# Reviewing a minibinder against a Streptomycetaceae phage tail protein

This site on a Streptomycetaceae phage tail protein posed a problem of mixed chemistry. Its strands exposed aromatic and aliphatic side chains among polar ones, while the surrounding loops carried glycines and charges of both signs. A 64-residue helical minibinder had to cover the greasy patches without stranding the polar groups beside them. All structures and outcomes here came from computational prediction and may not reflect real binding.

Target sequence: MAAVIAMLEELRGLAPLTAEGAAARFSAQEWTPGGKPRHGVETSWDKGSIGAWIQTFTSGTVSVSFAVWIRDVDESGYFDDLEAVYEEGEQALADFLPAVEESPLAGHLIEAEPTEADRDEFITVKKWTLDARILTAGVIQQDTDLPVMVVVALEEPGAA

Starting binder: RRRRKRTPEELIDAYIDIIIDYKENGSLDNKLATILLQYKPKLGLKTNDEVVDVMLRWYREMRR

Co-folded model of the target and the binder:
């Protein structure tokens, strides 16, 4: 939790937000590299139970995402009570939000309306601008047999 | 209602294009990032490249 907030503060200070700059800040904050593409910057980073990843879009703009809570599909291959798992994710999101509100980030956040695409993609989502960037936090399951997660993402406006 | 979890082979087949794109171009799709977070500890591997190489091996074996 604190590690995610500290990284968001570091990333807010980058101008521009680049994949190389983000990776350098992850390294300086002692995140563990997850293994890089053959010809690229280290895209995956771990600290404790938190996984993070850096995306570069065709435009060259960058998004940085954190999985702050993750619930894997169990040994049976399905969740026994998916609604209960979603509720656990919503509680984890609610437990994370005070860390944002009590941090130096709070003075730079303006609430934003989730897009139609956000509402289709996330079970629960909150969105802000963070200065000129977009901060999104939500409960998501990207496919029916992938984990339910709470994801926090900082991205350039207009990233695809 | 219950939904059947795909086998590792079925998952790889569904996402093979983004796995190849990652390997060739370094592009990390959100679904692949999630799969890597899930499978790296399950396979006892330390790097994303190791996980991707295992997945590609499974894909090739499935087609023989």
């Amino acid at each position: 939790m604190a590690a995610v907030i500290a990284m968001l503060e570091e990333l807010r200070g980058l101008a521009p937000l680049t994949a190389e700059g983000a990776a350098a800040r992850f390294s300086a904050q002692e995140w563990t590299p997850g293994g890089k593409p053959r010809h690229g910057v280290e895209t995956s980073w771990d600290k404790g139970s938190i996984g993070a990843w850096i995306q570069t879009f065709t435009s060259g703009t960058v998004s940085v995402s954190f999985a702050v809570w993750i619930r894997d599909v169990d040994e049976s291959g399905y969740f026994d009570d998916l609604e209960a798992v979603y509720e656990e994710g919503e509680q984890a999101l609610a437990d994370f939000l005070p860390a944002v509100e009590e941090s130096p980030l709070a003075g730079h956040l303006i609430e934003a309306e989730p897009t139609e695409a956000d509402r289709d993609e996330f079970i629960t989502v909150k969105k802000w601008t963070l200065d000129a960037r977009i901060l999104t936090a939500g409960v998501i399951q990207q496919d029916t047999d992938l984990p339910v997660m709470v994801v926090v993402a900082l991205e350039e406006p207009g990233a695809a | 209602r219950r939904r059947r979890k795909r086998t590792p082979e079925e998952l790889i087949d569904a996402y093979i294009d983004i796995i190849i794109d990652y390997k060739e171009n370094g592009s990390l799709d959100n679904k692949l990032a999630t799969i890597l977070l899930q499978y790296k500890p399950k396979l006892g591997l330390k790097t994303n490249d190791e996980v991707v190489d295992v997945m590609l091996r499974w894909y090739r074996e499935m087609r023989r």

Each round mutated the template, meaning the best design up to that point, and was compared with it. Mutations always refer to the binder.

## Round 1: N48D

N48D was a probable improvement in predicted binding and entered the template. In helix 3, Asp48 kept both of the asparagine's hydrogen bonds, to the target's Ser44 and, backbone to backbone, to Gly34. A carboxylate may accept the serine's hydrogen bond more strongly, though the contacts alone did not explain the gain.

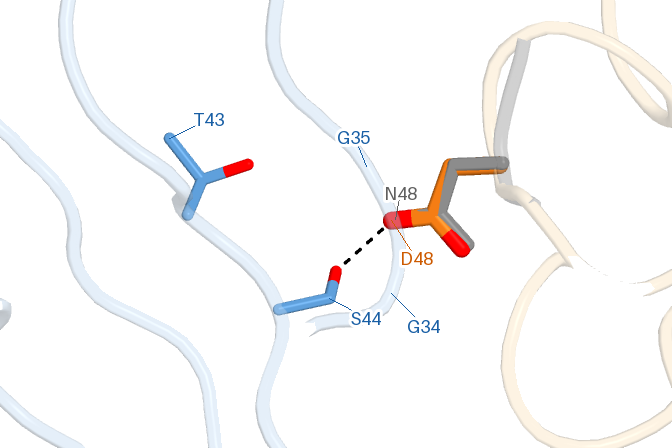
N48D near the target's Gly34 and Ser44, with the old side chain gray, the new one orange and target residues blue. Throughout, dashed lines are the polar contacts of just the one model drawn; the text counts only contacts that most of the models share.

## Round 2: D48F

D48F sent predicted binding downward and was dropped. Phe48 held the backbone bond to the target's Gly34 but could only rest against Ser44, having no group to accept its hydrogen bond. The binder's Thr34 also lost its bond to the target's Gln142. Position 48 seemed to suit a small polar side chain.

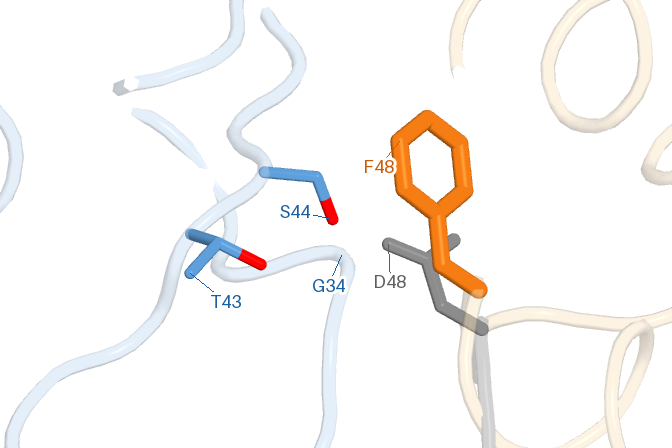
D48F beside the target's Gly34, Thr43 and Ser44.

## Round 3: R6H/L37Q

R6H/L37Q brought a loss in predicted affinity and was discarded. The model could no longer place the binder reliably. Arg6, in the N-terminal loop, had formed salt bridges with the target's Asp143 and Asp145, which a mostly neutral histidine would struggle to replace. Leu37, in helix 2, had grazed the target's Ala67 and Ile70, unpromising company for an amide. Either mutation could have been responsible.

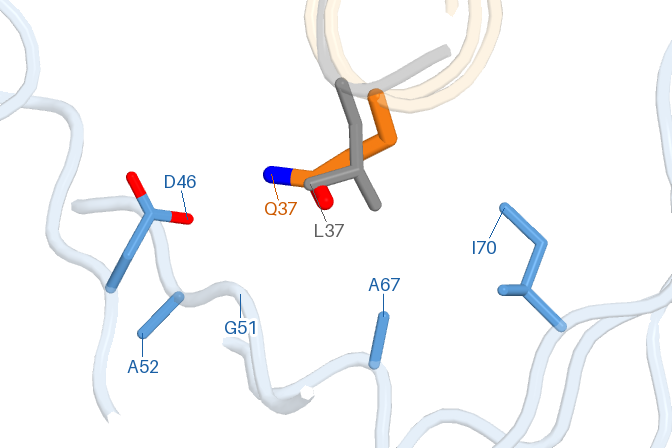
L37Q with the target's Asp46, Gly51, Ala67 and Ile70.

## Round 4: T34S/Q38Y

T34S/Q38Y was predicted to bind better than the template and replaced it. In helix 2, Ser34 still touched the target's Gln142 but gave up threonine's hydrogen bond there and its packing against Pro147 and Met149. Tyr38 kept glutamine's contacts with Asp72 and Pro147 and also reached Leu146. The ring's broader nonpolar face may have outweighed the losses, but neither mutation was tested alone.

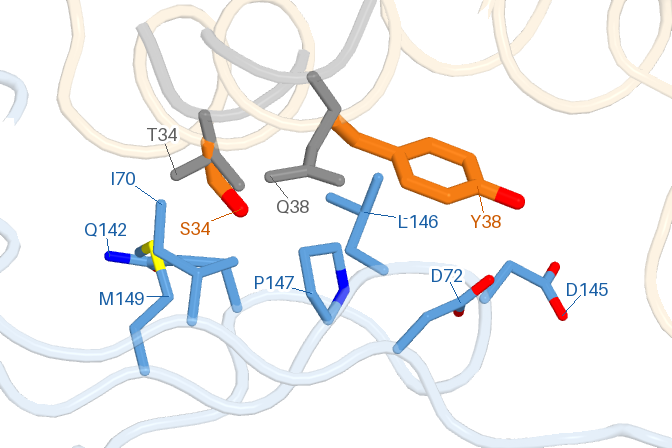
T34S/Q38Y facing the target's Asp72, Gln142, Leu146, Pro147 and Met149.

## Round 5: P41R

Predicted binding after P41R was stronger, and the mutation was kept. Pro41 in helix 2 had made no lasting contact, whereas arginine lay against the target's Ile70 and hydrogen-bonded to its backbone. Its long stem and polar tip plausibly served both purposes, and removing proline may have eased the helix. Elsewhere, the binder's Glu24 gained a backbone bond with the target's Arg38.

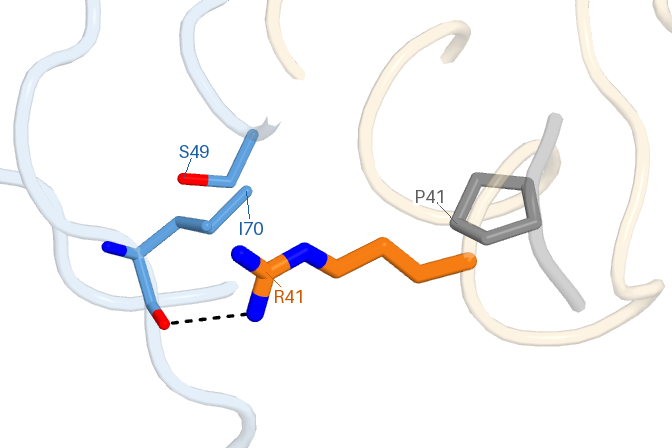
P41R near the target's Ser49 and Ile70.

## Round 6: L28Y/Y38F

L28Y/Y38F showed no change in predicted affinity, so the template stayed. In the loop before helix 2, Tyr28 retained leucine's contacts with the target's Ser44 and Trp53 but lost Thr43. Phe38 touched the target's Leu146 and Pro147 but no longer Asp72. Unless the mutations offset each other, the hydroxyl at 38 was dispensable.

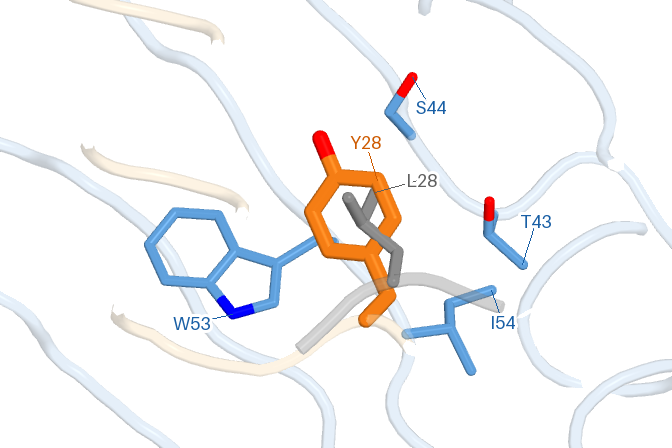
L28Y beside the target's Thr43, Ser44 and Trp53.

## Round 7: D49E

D49E was a probable impairment in modelled binding and was not kept. Asp49 in helix 3 had nestled against the target's Gly34 and Gly35, with a backbone bond to Gly34. The longer glutamate touched Lys36 instead, and the binder's Glu24 lost its backbone bonds to the target's Arg38 and His39. In this template, the extra methylene may have disturbed the fit along that loop.

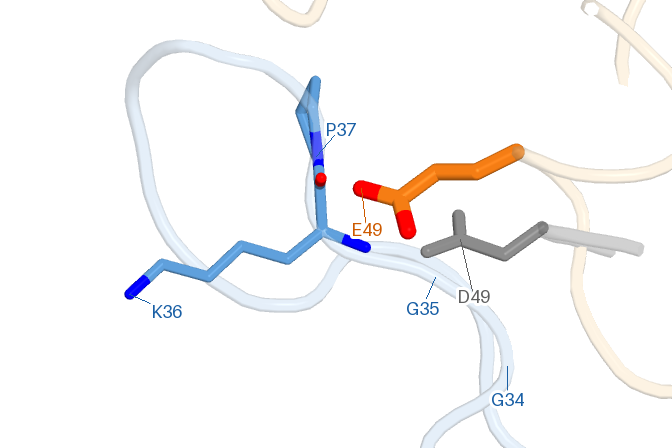
D49E along the target's Gly34, Gly35, Lys36 and Pro37.

## Round 8: E24G

E24G drove predicted binding sharply downward and was rejected. Glu24 in helix 1 had leaned on the target's Arg38 and formed backbone bonds with both Arg38 and His39; glycine only brushed them. Although glycine has the same backbone groups, the side chain probably helped hold them in position, through packing and perhaps attraction to the arginine.

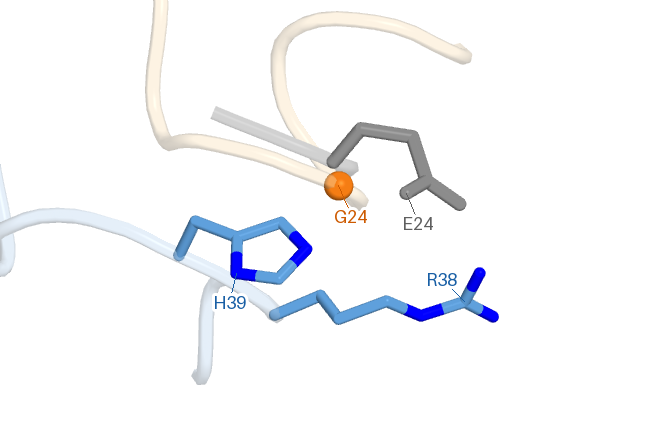
E24G opposite the target's Arg38 and His39.

## Round 9: N30I

N30I caused a large loss in predicted affinity and was abandoned. Asn30 in helix 2 had hydrogen-bonded to the target's Trp53. Isoleucine traded that bond for nonpolar contact with Trp53, Ile140, Gln142, Met149 and Val151. The wider contact did not pay, perhaps because it left a polar group buried without a partner or crowded the interface.

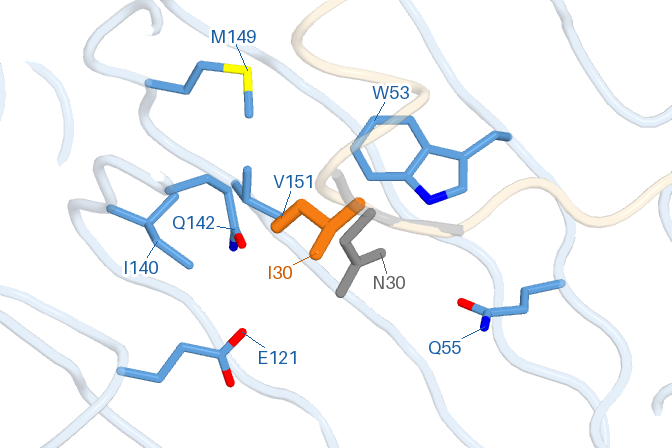
N30I among the target's Trp53, Ile140, Gln142, Met149 and Val151.

## Round 10: A33L/I35N

A33L/I35N was predicted to bind far more poorly than the template and was set aside. No dependable binding arrangement emerged. In helix 2, Ala33 had sat against the target's Trp53 and Ile35 against Leu146. Leucine may have been too bulky for the first spot, or asparagine too polar for the second.

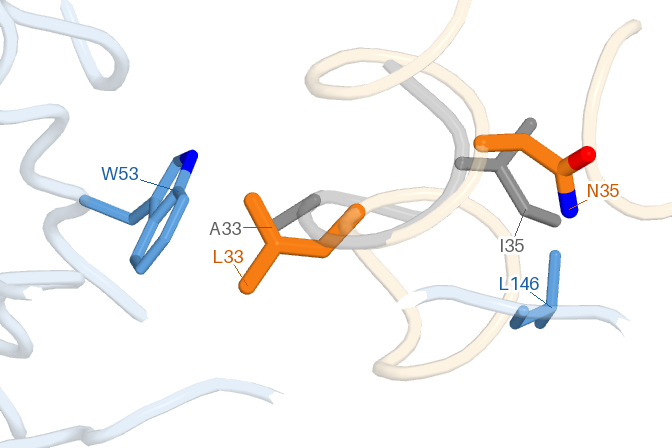
A33L/I35N with the target's Trp53 and Leu146.

## Round 11: R1K/E24R

Predicted binding after R1K/E24R was much weaker, leaving the template unchanged. The N-terminal residue went from no persistent contact to skimming the target's Phe79. Arg24, like glycine before it, lost the backbone bonds to the target's Arg38 and His39. That resemblance made position 24 the likelier cause, with charge repulsion a possible addition.

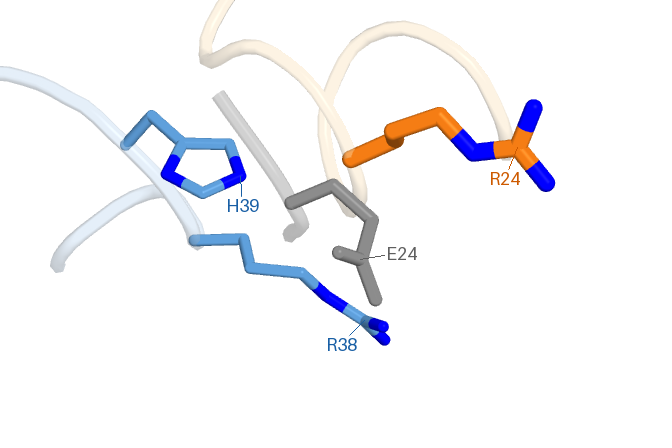
E24R opposite the target's Arg38 and His39.

## Round 12: I18K/M55L/R64Q

I18K/M55L/R64Q showed a gain in predicted affinity and became the template. These positions, in helix 1, helix 3 and the C-terminal tail, made no sustained target contact before or after. The binder's Tyr22 newly met the target's Ser44, and Leu37 regained Ile70. The benefit was presumably indirect and could not be assigned to one mutation.

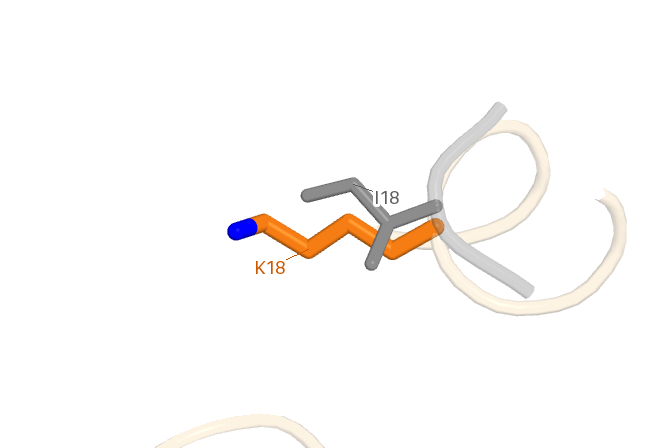
I18K, with no target residue near enough to draw.

## Round 13: D49E/R57K

D49E/R57K was a probable wash in predicted binding and was not adopted. This time Glu49 preserved the backbone bond to the target's Gly34 and still touched Gly35. Position 57 in helix 3 stayed out of the interface with either basic residue. Glutamate appeared tolerable when that backbone bond survived.

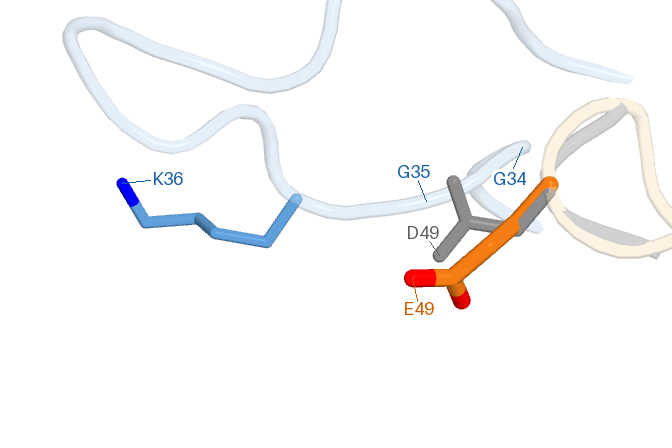
D49E near the target's Gly34, Gly35 and Lys36.

## Round 14: K40G

K40G turned predicted binding steeply downward and was dropped. Lys40 in helix 2 had formed a salt bridge with the target's Asp46, and glycine offered nothing in its place. The binder's Lys23 and Glu24 also lost backbone bonds to the target's Arg38. Beyond pairing with Asp46, the lysine may have buffered the binder's nearby Asp48, and glycine may have loosened the helix.

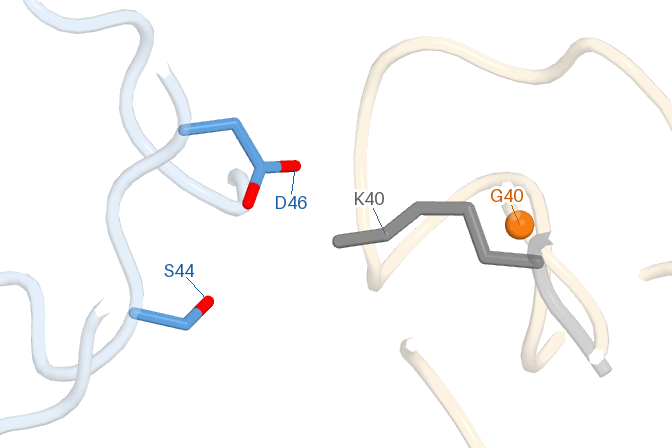
K40G beside the target's Ser44 and Asp46.

## Round 15: R3G/G26K/D29N

R3G/G26K/D29N gave no change in predicted affinity and was not carried forward. Among these loop residues, Gly3 lost faint contacts with the target's Phe79 and Thr144, while Asn29, like aspartate, only skirted Trp53 and Gln55. Lys26 kept glycine's backbone bond to the target's Thr43 and added packing and a salt bridge with Glu42. The loss of backbone bonds from the binder's Lys23 and Glu24 to the target's Arg38 may have cancelled that benefit.

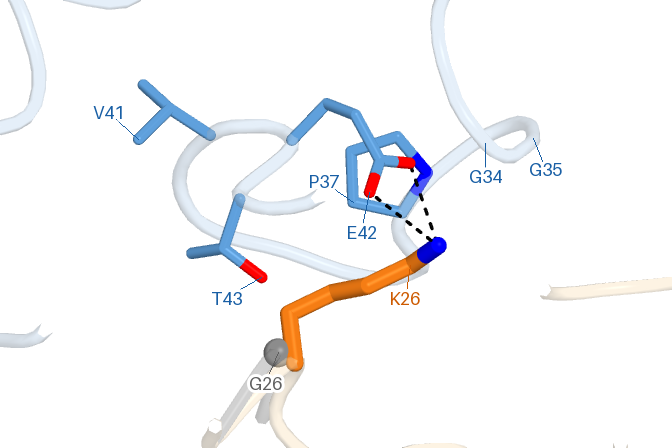
G26K near the target's Pro37, Glu42 and Thr43.

## Round 16: G26Y/D48H

G26Y/D48H was predicted to bind far worse than the template and was discarded. The binder shifted on the target. Tyr26 met the target's His39 but lost the backbone bond to Thr43. His48 hydrogen-bonded to Thr43 instead of Ser44, and escaping aspartate's like-charge approach to the target's Asp46 did not rescue the design. Bulk at 48 was suspect, as in round 2, but the tyrosine could also have contributed.

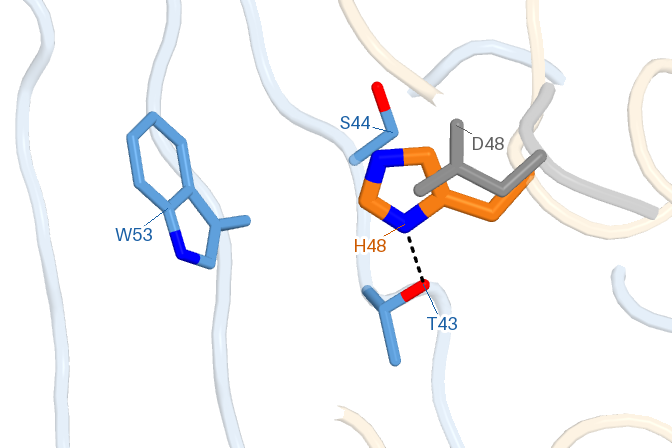
D48H with the target's Thr43, Ser44 and Trp53, the old binder overlaid on the new pose.

## Round 17: D49E

Predicted binding after D49E was about the same, so Asp49 remained. Glutamate again kept the backbone bond to the target's Gly34 and the contact with Gly35. The same mutation had hurt in round 7, suggesting that its effect depended on the surrounding design and on whether the backbone bonds held.

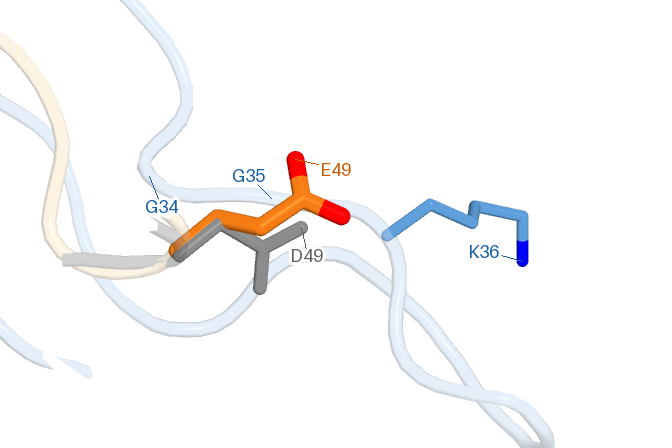
D49E beside the target's Gly34, Gly35 and Lys36.

## The resulting design

The best design came from round 12 and carried I18K/T34S/Q38Y/P41R/N48D/M55L/R64Q. It was predicted to bind far better than the starting binder, with a confidently modelled interface.

Final binder: RRRRKRTPEELIDAYIDKIIDYKENGSLDNKLASILLYYKRKLGLKTDDEVVDVLLRWYREMRQ

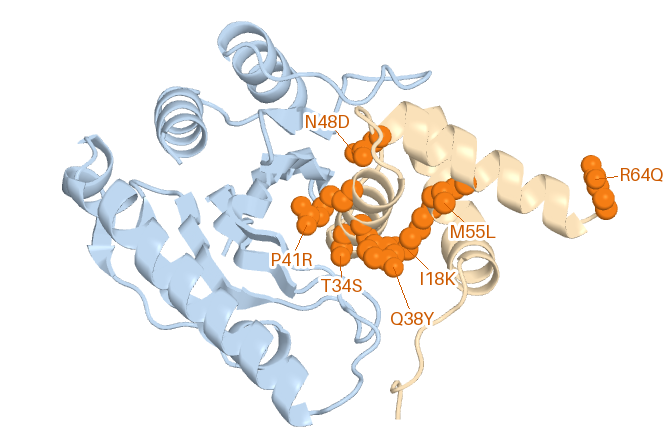
The final complex, with the target pale blue, the binder pale orange and side chains that differed from the start as orange spheres.

## What the predictions favored

The predictions favored specific polar partners around a modest nonpolar center. The clearest needs in the binder were Glu24 against the target's Arg38 and His39, Asn30 bonding to Trp53, and Lys40 pairing with Asp46. Aspartate at binder position 48 suited the target's Ser44, while a long, basic Arg41 lay along Ile70 and, in the final model, paired with Asp72. At binder position 49, aspartate was the safer choice for holding the backbone against the target's Gly34.

Evidence from combined mutations was less direct. It favored a basic residue at binder position 6 for the target's Asp143 and Asp145, a small Ala33 against Trp53, aliphatic residues at 35 and 37 for Leu146, Trp53 and Ile70, and an aromatic ring at 38, alongside Ser34, over Pro147.

The predictions argued against glycine at binder positions 24 and 40, a positive charge at 24, rings at 48, and trading the hydrogen bond at 30 for hydrophobic bulk. Extra contacts did not reliably help when they came at the expense of existing hydrogen bonds.